Editing a minibinder against a PepSY-like protein

The target is a beta-lactamase-inhibitor-like PepSY-like domain-containing protein from Chitinophagaceae. The site is a surface of beta strands, together with an adjoining loop and the hydrophobic N-terminal segment.

Target sequence: MKKVIAILTAAVIATSTYAFSPSGTFSPFDPNEKVLKAFNETFSTATEVRWEEFPKYFAVSFVSGGIRSKVNYDKEGNMISSLRYYNPQLLPLYILNKVSQENPKKKLFGVTEVTVGGNIAYYIKLEDNNCWYTVKVDGDGNTQTVEKYKKV

The starting binder, 80 residues long: MEILVEFLVDSSSEEIKKLKKKFKKKLKKRKSKSDDEELLKLLQEMIKYFEENMPTTPDDLMQYNQFVETSEILRRKIEQ

Predicted structure:
């Protein structure tokens, strides 16, 4: 029950805007042609596009439709994984309803949608007067509170 | 502004579990700017692990993302 609990959730709270990493290494040039083609065909209206190269993959961060997104591509241009940051009202309605009903008197304020290899999960931020919470919803719709921090 | 580490679900790697435990222990004893630099180094080790060993589950990718975000917050704090 220490001060340590209270503060880092501020960075997570602002999911649509503050997920952007300023320490990311921006490439002065585009990724390989396969990856660039795959990206441009799928995300033709993306803005604020930032690329990073890693030993086994390329990462791209961008905004599309007002949603901050990050996608990882293998070197062949296949999408491997993604993250999307958005407000709870953009959740699939079944999920929004279930989490809201299971968590009365709590405010939903942020969502991180994560996919890896065809598996999806939603990490939903909630708060009440005393705590911040993260509820995970997996691909089968199962819910689980995976984080809880006291406010001080 | 204080640094907060979220409780993460599972970690798929024994190396990440070990580093997270070390990070949490140092965070609890944090007193100075030099402690913040040590915390940043631990985050960078965990980040490097995932840059070299791509996350294979949503939990691992979420956790990697949390390490990156936390490292940015901590780096800015150190630079103040």
């Amino acid at each position: 029950m220490k001060k340590v609990i209270a503060i880092l959730t501020a960075a997570v709270i602002a999911t649509s805007t503050y997920a952007f990493s300023p320490s990311g290494t921006f490439s002065p040039f585009d990724p390989n042609e396969k990856v660039l083609k795959a990206f441009n065909e799928t995300f033709s209206t993306a803005t604020e596009v930032r690329w990073e190269e890693f030993p086994k993959y390329f990462a791209v961060s961008f905004v599309s439709g007002g949603i901050r997104s990050k996608v990882n591509y293998d070197k062949e241009g296949n999408m491997i994984s993604s993250l999307r940051y958005y407000n709870p009202q953009l959740l699939p309605l079944y999920i929004l309803n279930k989490v809201s009903q299971e968590n009365p008197k709590k405010k939903l304020f942020g969502v991180t949608e994560v996919t890896v290899g065809g598996n999806i999960a939603y990490y939903i931020k909630l708060e009440d007067n005393n705590c911040w919470y993260t509820v995970k919803v997996d691909g089968d719709g199962n819910t689980q509170t995976v984080e809880k921090y006291k406010k001080v | 502004m204080e640094i907060l580490v979220e409780f993460l679900v599972d970690s798929s790697s024994e190396e990440i579990k070990k580093l997270k435990k070390k990070f949490k222990k140092k965070l609890k004893k944090r007193k100075s700017k030099s402690d913040d630099e040590e915390l940043l180094k631990l985050l960078q080790e965990m980040i490097k692990y995932f840059e070299e060993n791509m996350p294979t589950t949503p939990d691992d990718l979420m956790q990697y993302n949390q390490f990156v975000e936390t490292s940015e917050i901590l780096r800015r704090k150190i630079e103040q």

The complexes described here are models, and every outcome is computed from them rather than measured.

At the start, the binder's third helix lies across the strands, meeting target Leu83, Tyr85, Val114, Val116 and Tyr123. Its second helix and the following loop sit by target Phe54 and Tyr57, while its N-terminal loop runs past target Val146 and Tyr149. A script makes each design by editing the reference, the best binder so far.

The first design is p.Met1Leu + p.Phe50Thr. Binder Met1 has no stable partner, and Phe50, in the second helix, grazes target Tyr57. The predicted effect is neutral, so the start remains the reference. Neither new residue holds a contact, though binder Leu8 now meets target Tyr123. The light touch of Phe50 seems dispensable.

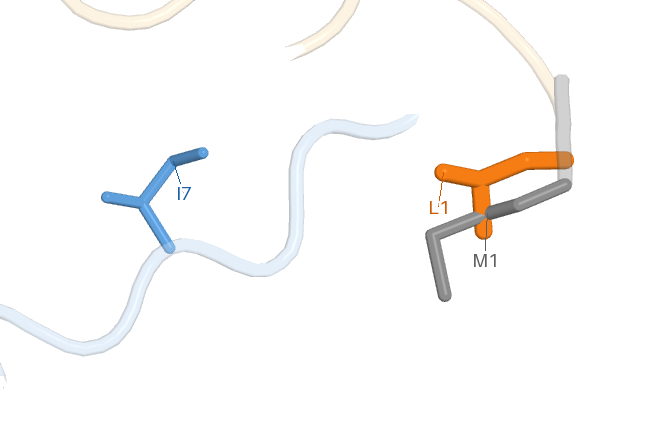
The p.Met1Leu edit near target Ile7, with the old side chain gray, the new one orange and the target blue. The close-ups each come from a single predicted structure, whose polar contacts are dashed; some don't hold up in repeat predictions, and the text doesn't count them.

In p.Glu2Ser + p.Glu6Lys, both edits fall in the N-terminal loop. Glu2 hydrogen-bonds to the backbone of target Val4 and touches target Ile7, while Glu6 lies against target Tyr149 with a backbone hydrogen bond. Predicted binding is about the same, and neither edit is kept. Ser2 has no stable partner and Lys6 retains only the packing, suggesting that those bonds contribute little.

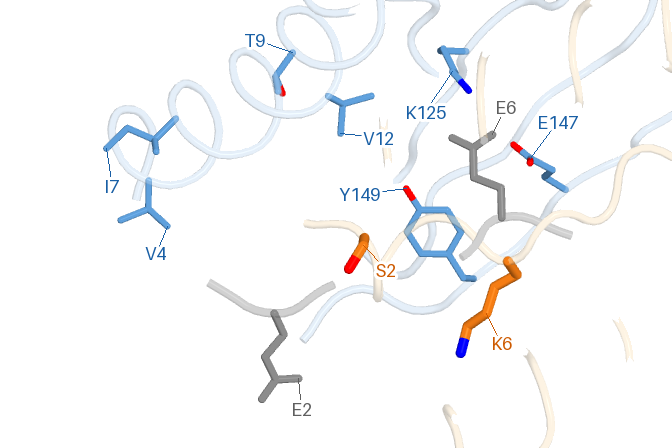
The edits p.Glu2Ser + p.Glu6Lys, with target Val4, Ile7 and Tyr149.

The edit p.Met62Tyr changes a third-helix residue resting on target Thr112, Val114 and Tyr123. It is predicted to improve binding, and this design becomes the reference. Tyr62 keeps those partners, reaches target Glu147, and hydrogen-bonds to both it and target Lys125. The ring probably preserves methionine's packing while delivering a hydroxyl to the charged pair, outweighing the contacts that binder Leu4 and Glu6 lose with target Tyr149.

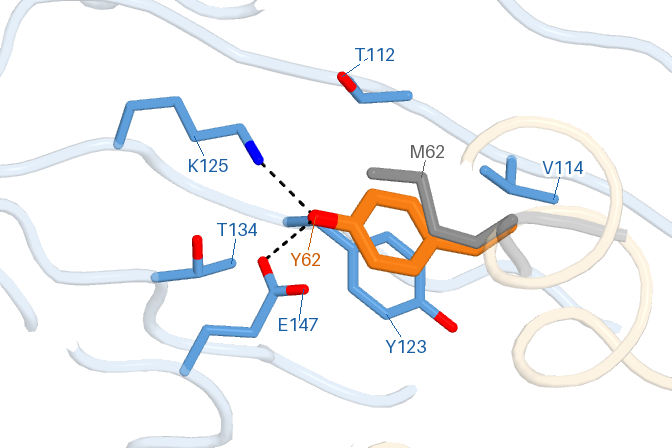
The p.Met62Tyr edit among target Thr112, Val114, Tyr123, Lys125 and Glu147.

Farther along that helix, p.Glu72Met replaces a glutamate with no lasting target contact. The change is computed to be neutral and is set aside. Methionine only brushes target Tyr18, Ala19 and Phe20, probably burying too little surface to matter.

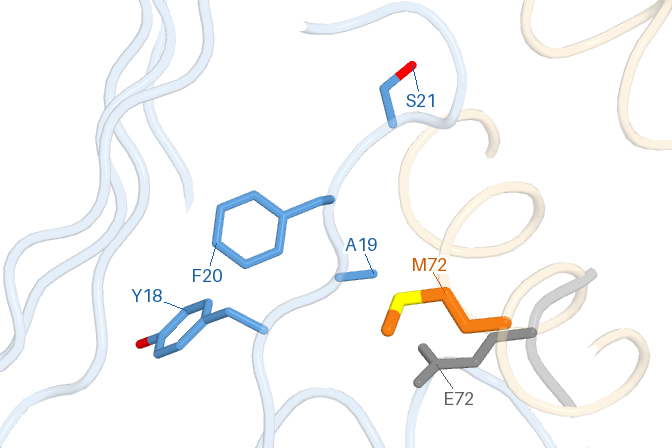
The p.Glu72Met edit beside target Tyr18, Ala19 and Phe20.

With p.Phe50Leu + p.Pro55Asp, the old residues lightly touch target Tyr57 and Val116, respectively. The predicted effect is negative, and the reference stands. Neither replacement holds a contact. The binder shifts, its Met54 leaving target Tyr57 and Ile80 while its Glu69 gains a hydrogen bond to target Tyr85. Since threonine is tolerated at 50, suspicion falls on losing Pro55, which may stiffen the loop before the third helix.

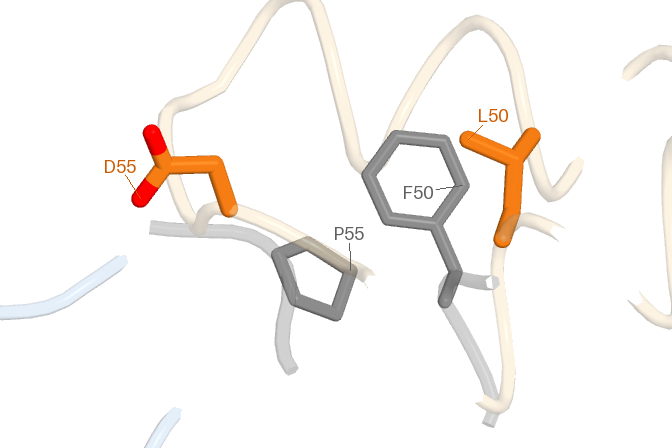
The binder positions changed in p.Phe50Leu + p.Pro55Asp.

Next is p.Glu2Ala + p.Glu51Val. In the current reference, Glu2 forms a salt bridge with target Lys3, and Glu51, in the second helix, leans on target Phe54. By the model, binding is about equally likely, so the edits are dropped. Ala2 loses the bridge, while Val51 contacts target Phe54 and Pro55. The changes may each be small, or may cancel.

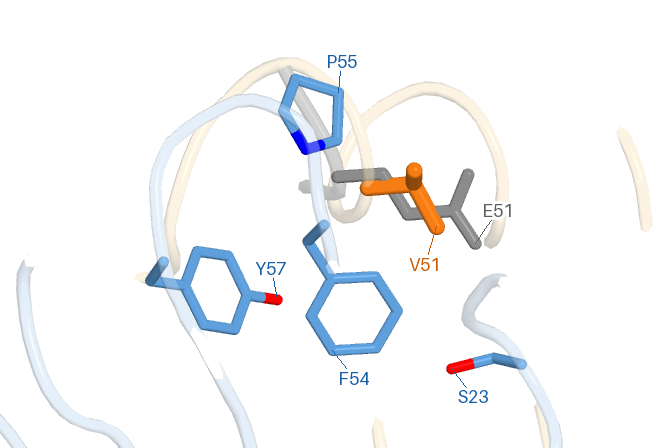
The p.Glu51Val edit with target Phe54, Pro55 and Tyr57.

The third-helix edit p.Glu69Met replaces a residue that skims target Val12 and Tyr85. Predicted binding hardly changes, and the reference stays. Met69 settles against target Ser16 and Tyr85, and the shifted binder gains contacts with target Val4 and Val12. Binder Gln66, however, loses its hydrogen bond to target Glu147, so this may be an even trade.

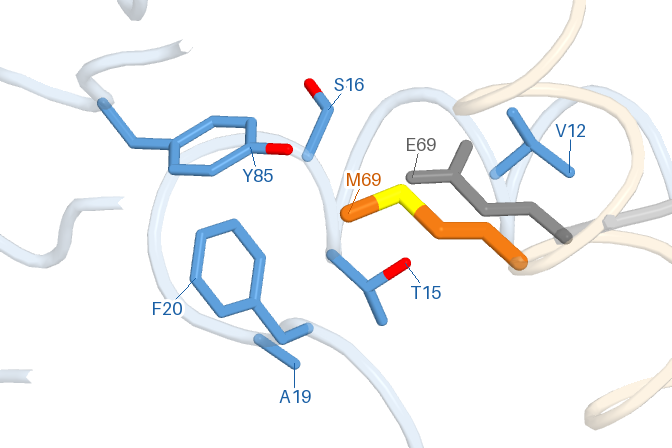
The p.Glu69Met edit with target Val12, Ser16 and Tyr85.

In p.Val5Phe + p.Glu52Leu + p.Glu72Leu + p.Ile73Asn, Val5 starts against target Leu8 and Tyr149, and Ile73 against target Ile7 and Ala11. Glu52 grazes target Lys56, and Glu72 is free. The combination is computed to be neutral and is not kept. In a shifted pose, Phe5 has no partner and Asn73 makes only glancing contacts. Leu52 meets target Pro55 and binder Leu4 meets target Lys148, perhaps compensating.

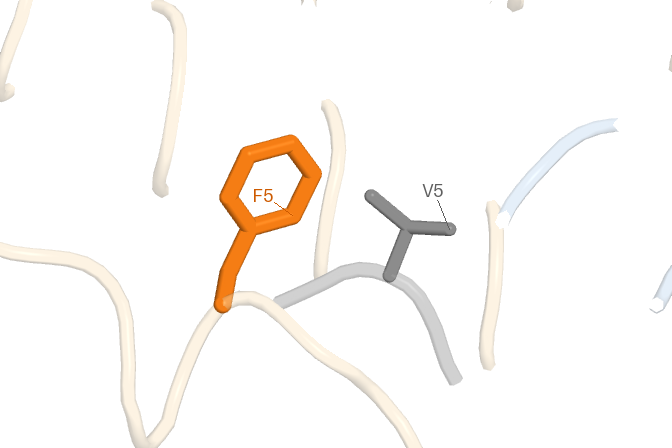
The p.Val5Phe edit, with the old binder superimposed on the new pose.

The design p.Leu8Ile + p.Val9Ile + p.Glu51Tyr + p.Glu72Arg alters loop residues at target Val146, which Leu8 touches lightly and Val9 more fully, along with Glu51 on target Phe54 and the unengaged Glu72. It is predicted to impair binding severely and is discarded. The model cannot place this binder reliably, so no contacts explain the result. Crowding by a ring at 51 is one possibility, and altered loop packing another.

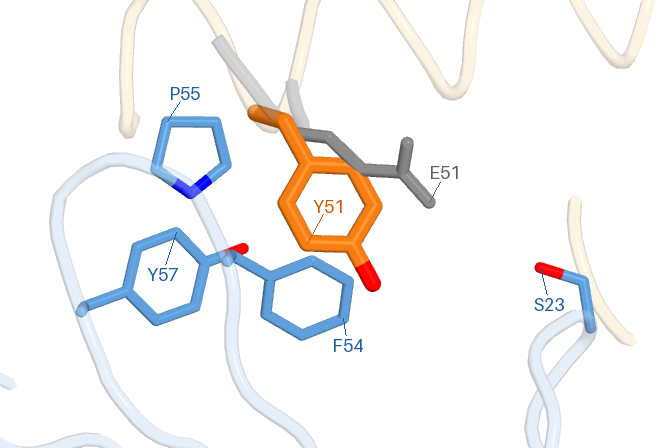
The p.Glu51Tyr edit superimposed on the earlier pose, near target Phe54, Pro55 and Tyr57.

The pair p.Glu72Ser + p.Arg76Val changes third-helix residues that have no stable target partners. The predicted effect is neutral, leaving the reference in place. Ser72 just reaches target Tyr18 and Val76 stays free, while binder Leu27 meets target Ile5 and binder Gln66 loses its hydrogen bond. This end of the helix appears peripheral.

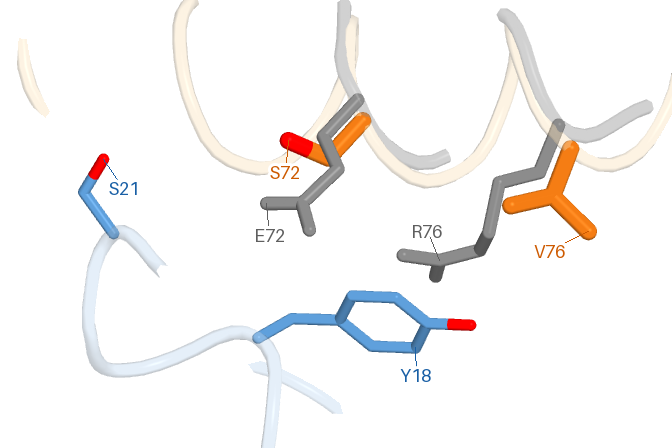
The edits p.Glu72Ser + p.Arg76Val near target Tyr18 and Ser21.

In p.Ile3Phe + p.Tyr62Met, Ile3 has no lasting contact, whereas Tyr62 lies on the strands and bonds to target Lys125 and Glu147. This design is less likely to bind, by the model, and is dropped. The pose shifts, Phe3 grazes target Met1, and Met62 still covers target Thr112, Val114 and Tyr123 but makes neither hydrogen bond. That loss is the likely cause, mirroring the earlier single edit.

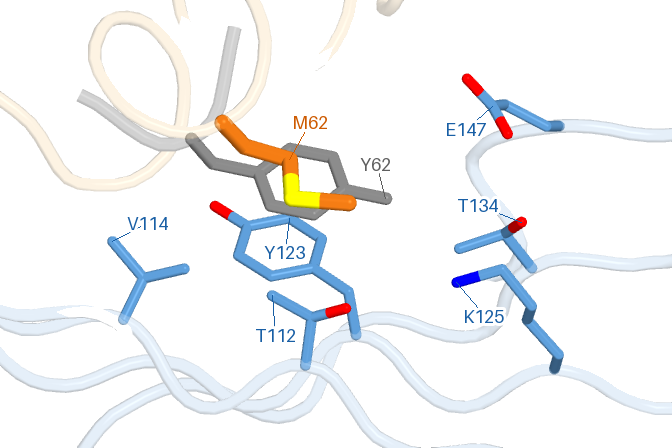
The p.Tyr62Met edit among target Thr112, Val114, Tyr123, Lys125 and Glu147.

The set p.Glu2Ile + p.Tyr62Lys + p.Asn65Ser + p.Glu69Leu replaces that same tyrosine and its helical neighbor Asn65, which touches target Leu83 and hydrogen-bonds to target Tyr85. Glu2 pairs with target Lys3, and Glu69 skims target Val12 and Tyr85. The set is computed to be unfavorable, and the reference holds. Lys62 forms a salt bridge with target Glu147 but sits near the like charge of target Lys125 and leaves target Val114. Ser65 scarcely reaches its partners, and binder Gln66 loses its bond. Repulsion and poorer fit plausibly outweigh the new contacts of Ile2 and Leu69 with the target's N-terminal segment.

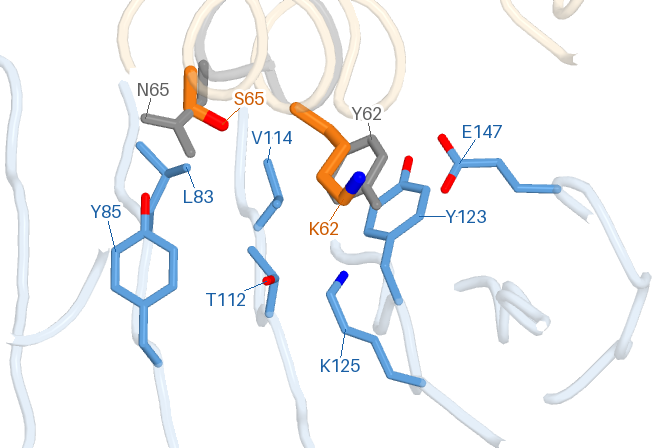
The edits p.Tyr62Lys + p.Asn65Ser, with target Leu83, Tyr85, Lys125 and Glu147.

On its own, p.Glu2Leu replaces the glutamate paired with target Lys3. Predicted binding is essentially unchanged, and the edit is not kept. The binder shifts, bringing Leu2 against target Trp132 and Tyr149 and its Leu4 against that tyrosine, while its Gln66 again loses its bond. Position 2 seems able to swap partners with little consequence.

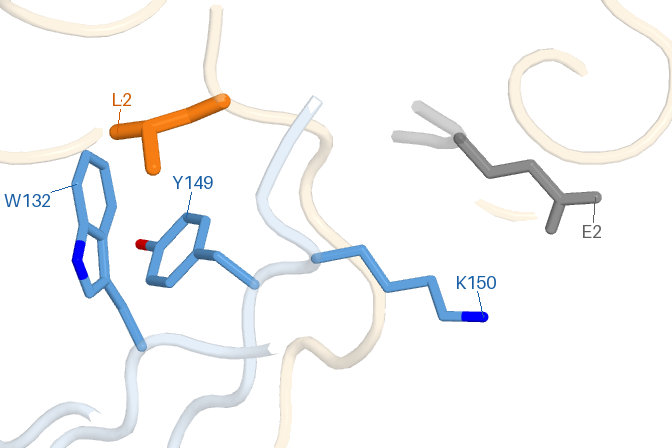
The p.Glu2Leu edit near target Trp132 and Tyr149, with the old binder superimposed on the new pose.

In p.Leu8Ile + p.Phe50Trp + p.Glu51Phe + p.Tyr64Leu, Glu51 rests on target Phe54. The others make light contacts: Leu8 with target Val146, Phe50 with target Tyr57, and Tyr64 with target Phe54 and Tyr57. The predicted effect is strongly negative, and the design is discarded. No reliable pose emerges to inspect. Both designs that lose their pose combine an aromatic residue at 51 with p.Leu8Ile, so either could be responsible, as could the accompanying edits.

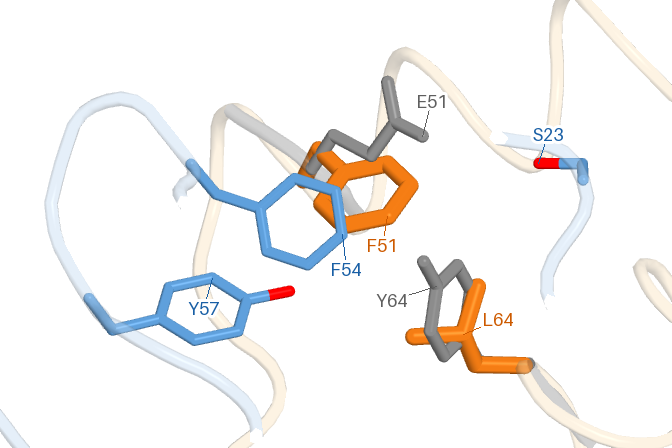
The edits p.Glu51Phe + p.Tyr64Leu superimposed on the earlier pose, near target Phe54 and Tyr57.

With p.Phe50Tyr + p.Pro58Val, Phe50 again starts by grazing target Tyr57. Pro58, early in the third helix, sits among target Val114, Val116, Asn119, Ile120 and Ala121, with a backbone hydrogen bond to target Tyr123. The pair is computed to be favorable and enters the reference. In a shifted pose, Val58 keeps all these contacts and adds target Thr115, Tyr50 makes a backbone hydrogen bond with target Tyr57, and binder Asn65 packs against target Tyr85. Branched valine may fit this largely nonpolar patch better, though neither edit is tested alone.

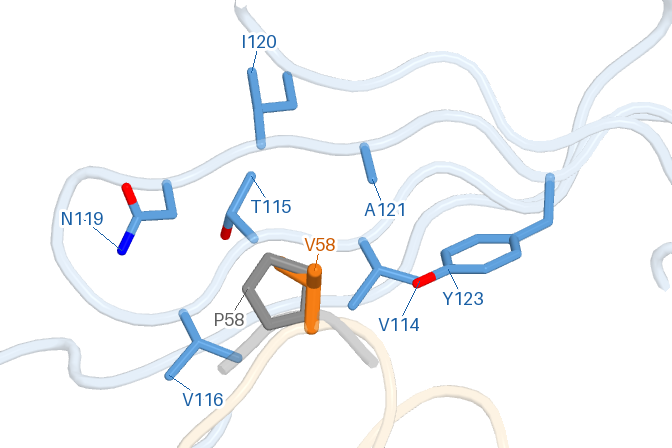
The p.Pro58Val edit among target Val114, Thr115, Val116, Ala121 and Tyr123.

Then comes p.Ile3His + p.Asp10Pro + p.Met54Ala + p.Ile73Val. Ile3 and Ile73 brush target Lys3 and Leu8, respectively, Asp10 is free, and Met54 lies on target Tyr57 and Ile80. By the model, this design is more likely to bind, and it becomes the reference. His3 grazes target Val4, Ala54 keeps only target Tyr57, and Pro10 and Val73 have no stable partners, which hardly explains the gain. The pose shifts, however, bringing binder Leu8 and Val9 against target Glu147 as Asn65 gives up its added packing. Pro10 might help by restraining that loop.

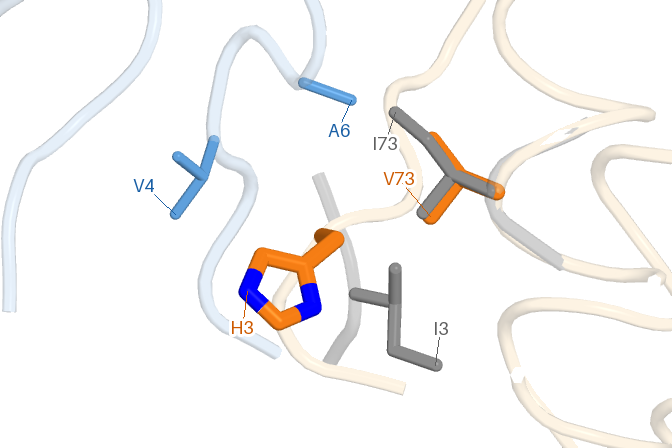
The edits p.Ile3His + p.Ile73Val with target Val4 and Ala6, the old binder superimposed on the new pose.

In the first helix, p.Leu27Ala shortens a side chain with no lasting target contact. The predicted effect is neutral, and leucine stays. Ala27 merely brushes target Met1, consistent with a position at the margin.

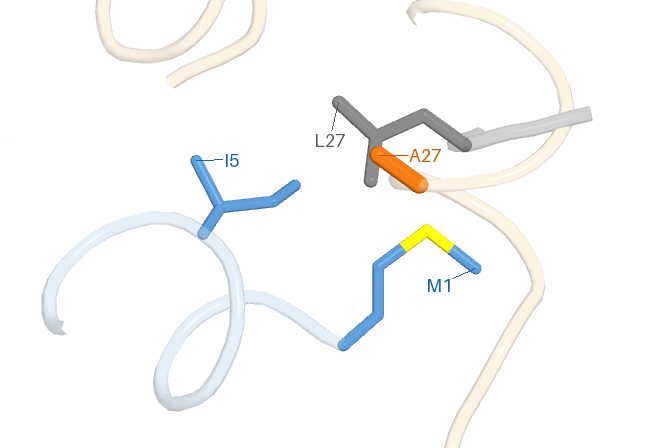
The p.Leu27Ala edit near target Met1 and Ile5.

In p.Val5Ser + p.Leu8Lys + p.Leu27Tyr + p.Ala54Pro, Val5 starts on target Ile5 and Tyr149, Leu8 on target Glu147 and Tyr149, and Ala54 on target Tyr57, while Leu27 is free. The edits are predicted to impair binding and are dropped. Tyr27 engages target Val4 and Ile5, and Pro54 touches target Lys56 and Tyr57, but Ser5 and Lys8 hold nothing. As the binder shifts, its Val9 comes away and its Val58 loses the backbone bond to target Tyr123. Making the loop polar probably releases it from the strand, although the other edits may contribute.

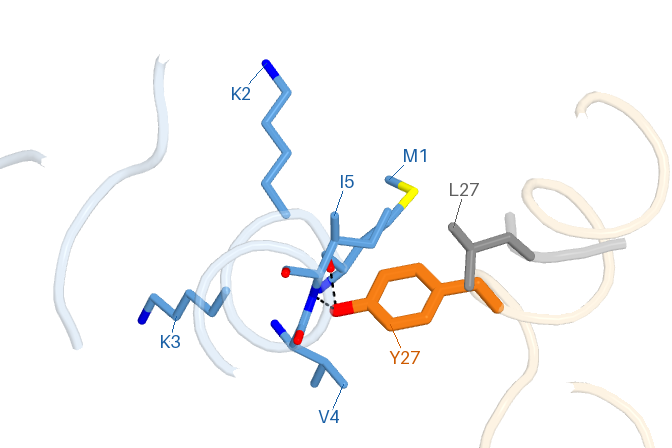
The p.Leu27Tyr edit beside target Met1 through Ile5.

The best design overall carries p.Ile3His + p.Asp10Pro + p.Phe50Tyr + p.Met54Ala + p.Pro58Val + p.Met62Tyr + p.Ile73Val. By the model, it is far more likely to bind than the start, and its interface is predicted with confidence.

Its sequence: MEHLVEFLVPSSSEEIKKLKKKFKKKLKKRKSKSDDEELLKLLQEMIKYYEENAPTTVDDLYQYNQFVETSEVLRRKIEQ

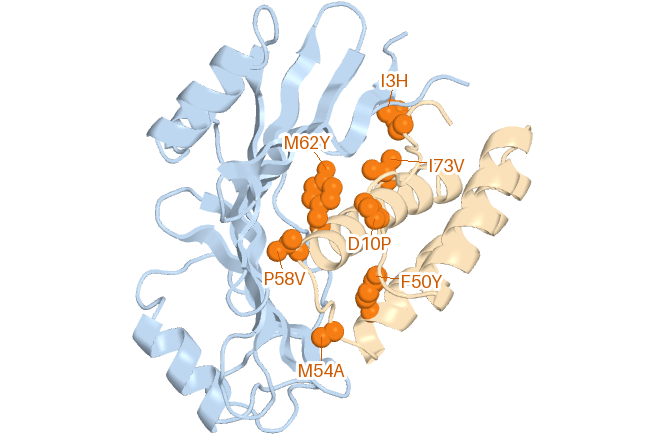
The final complex, with the target pale blue, the binder pale orange and side chains that differ from the start as orange spheres.

The predictions favor a binder whose third helix combines nonpolar packing on the strands with hydrogen bonds to nearby polar groups. The clearest preference is tyrosine at 62, covering target Val114 and Tyr123 while reaching target Lys125 and Glu147. Around it, the favored design has a compact hydrophobe at 58 and an asparagine at 65 that bonds to target Tyr85. Binder Leu61 covers target Leu83, Val114 and Val116, and binder Asp59 bonds to target Tyr123 and Lys136, though neither is tested by an edit. On the flanks, the models favor aliphatic residues at binder positions 5, 8 and 9 along target Val146 to Tyr149, with binder Tyr50, Glu51 and Ala54 by target Phe54 and Tyr57.

The predictions argue against methionine or lysine at 62. Less certainly, because the edits come in groups, they disfavor serine at 65, aspartate at 55, polar residues at 5 and 8, and an aromatic at 51 together with isoleucine at 8. Extra hydrophobic contacts from binder positions 2, 69 and 72 bring no predicted gain.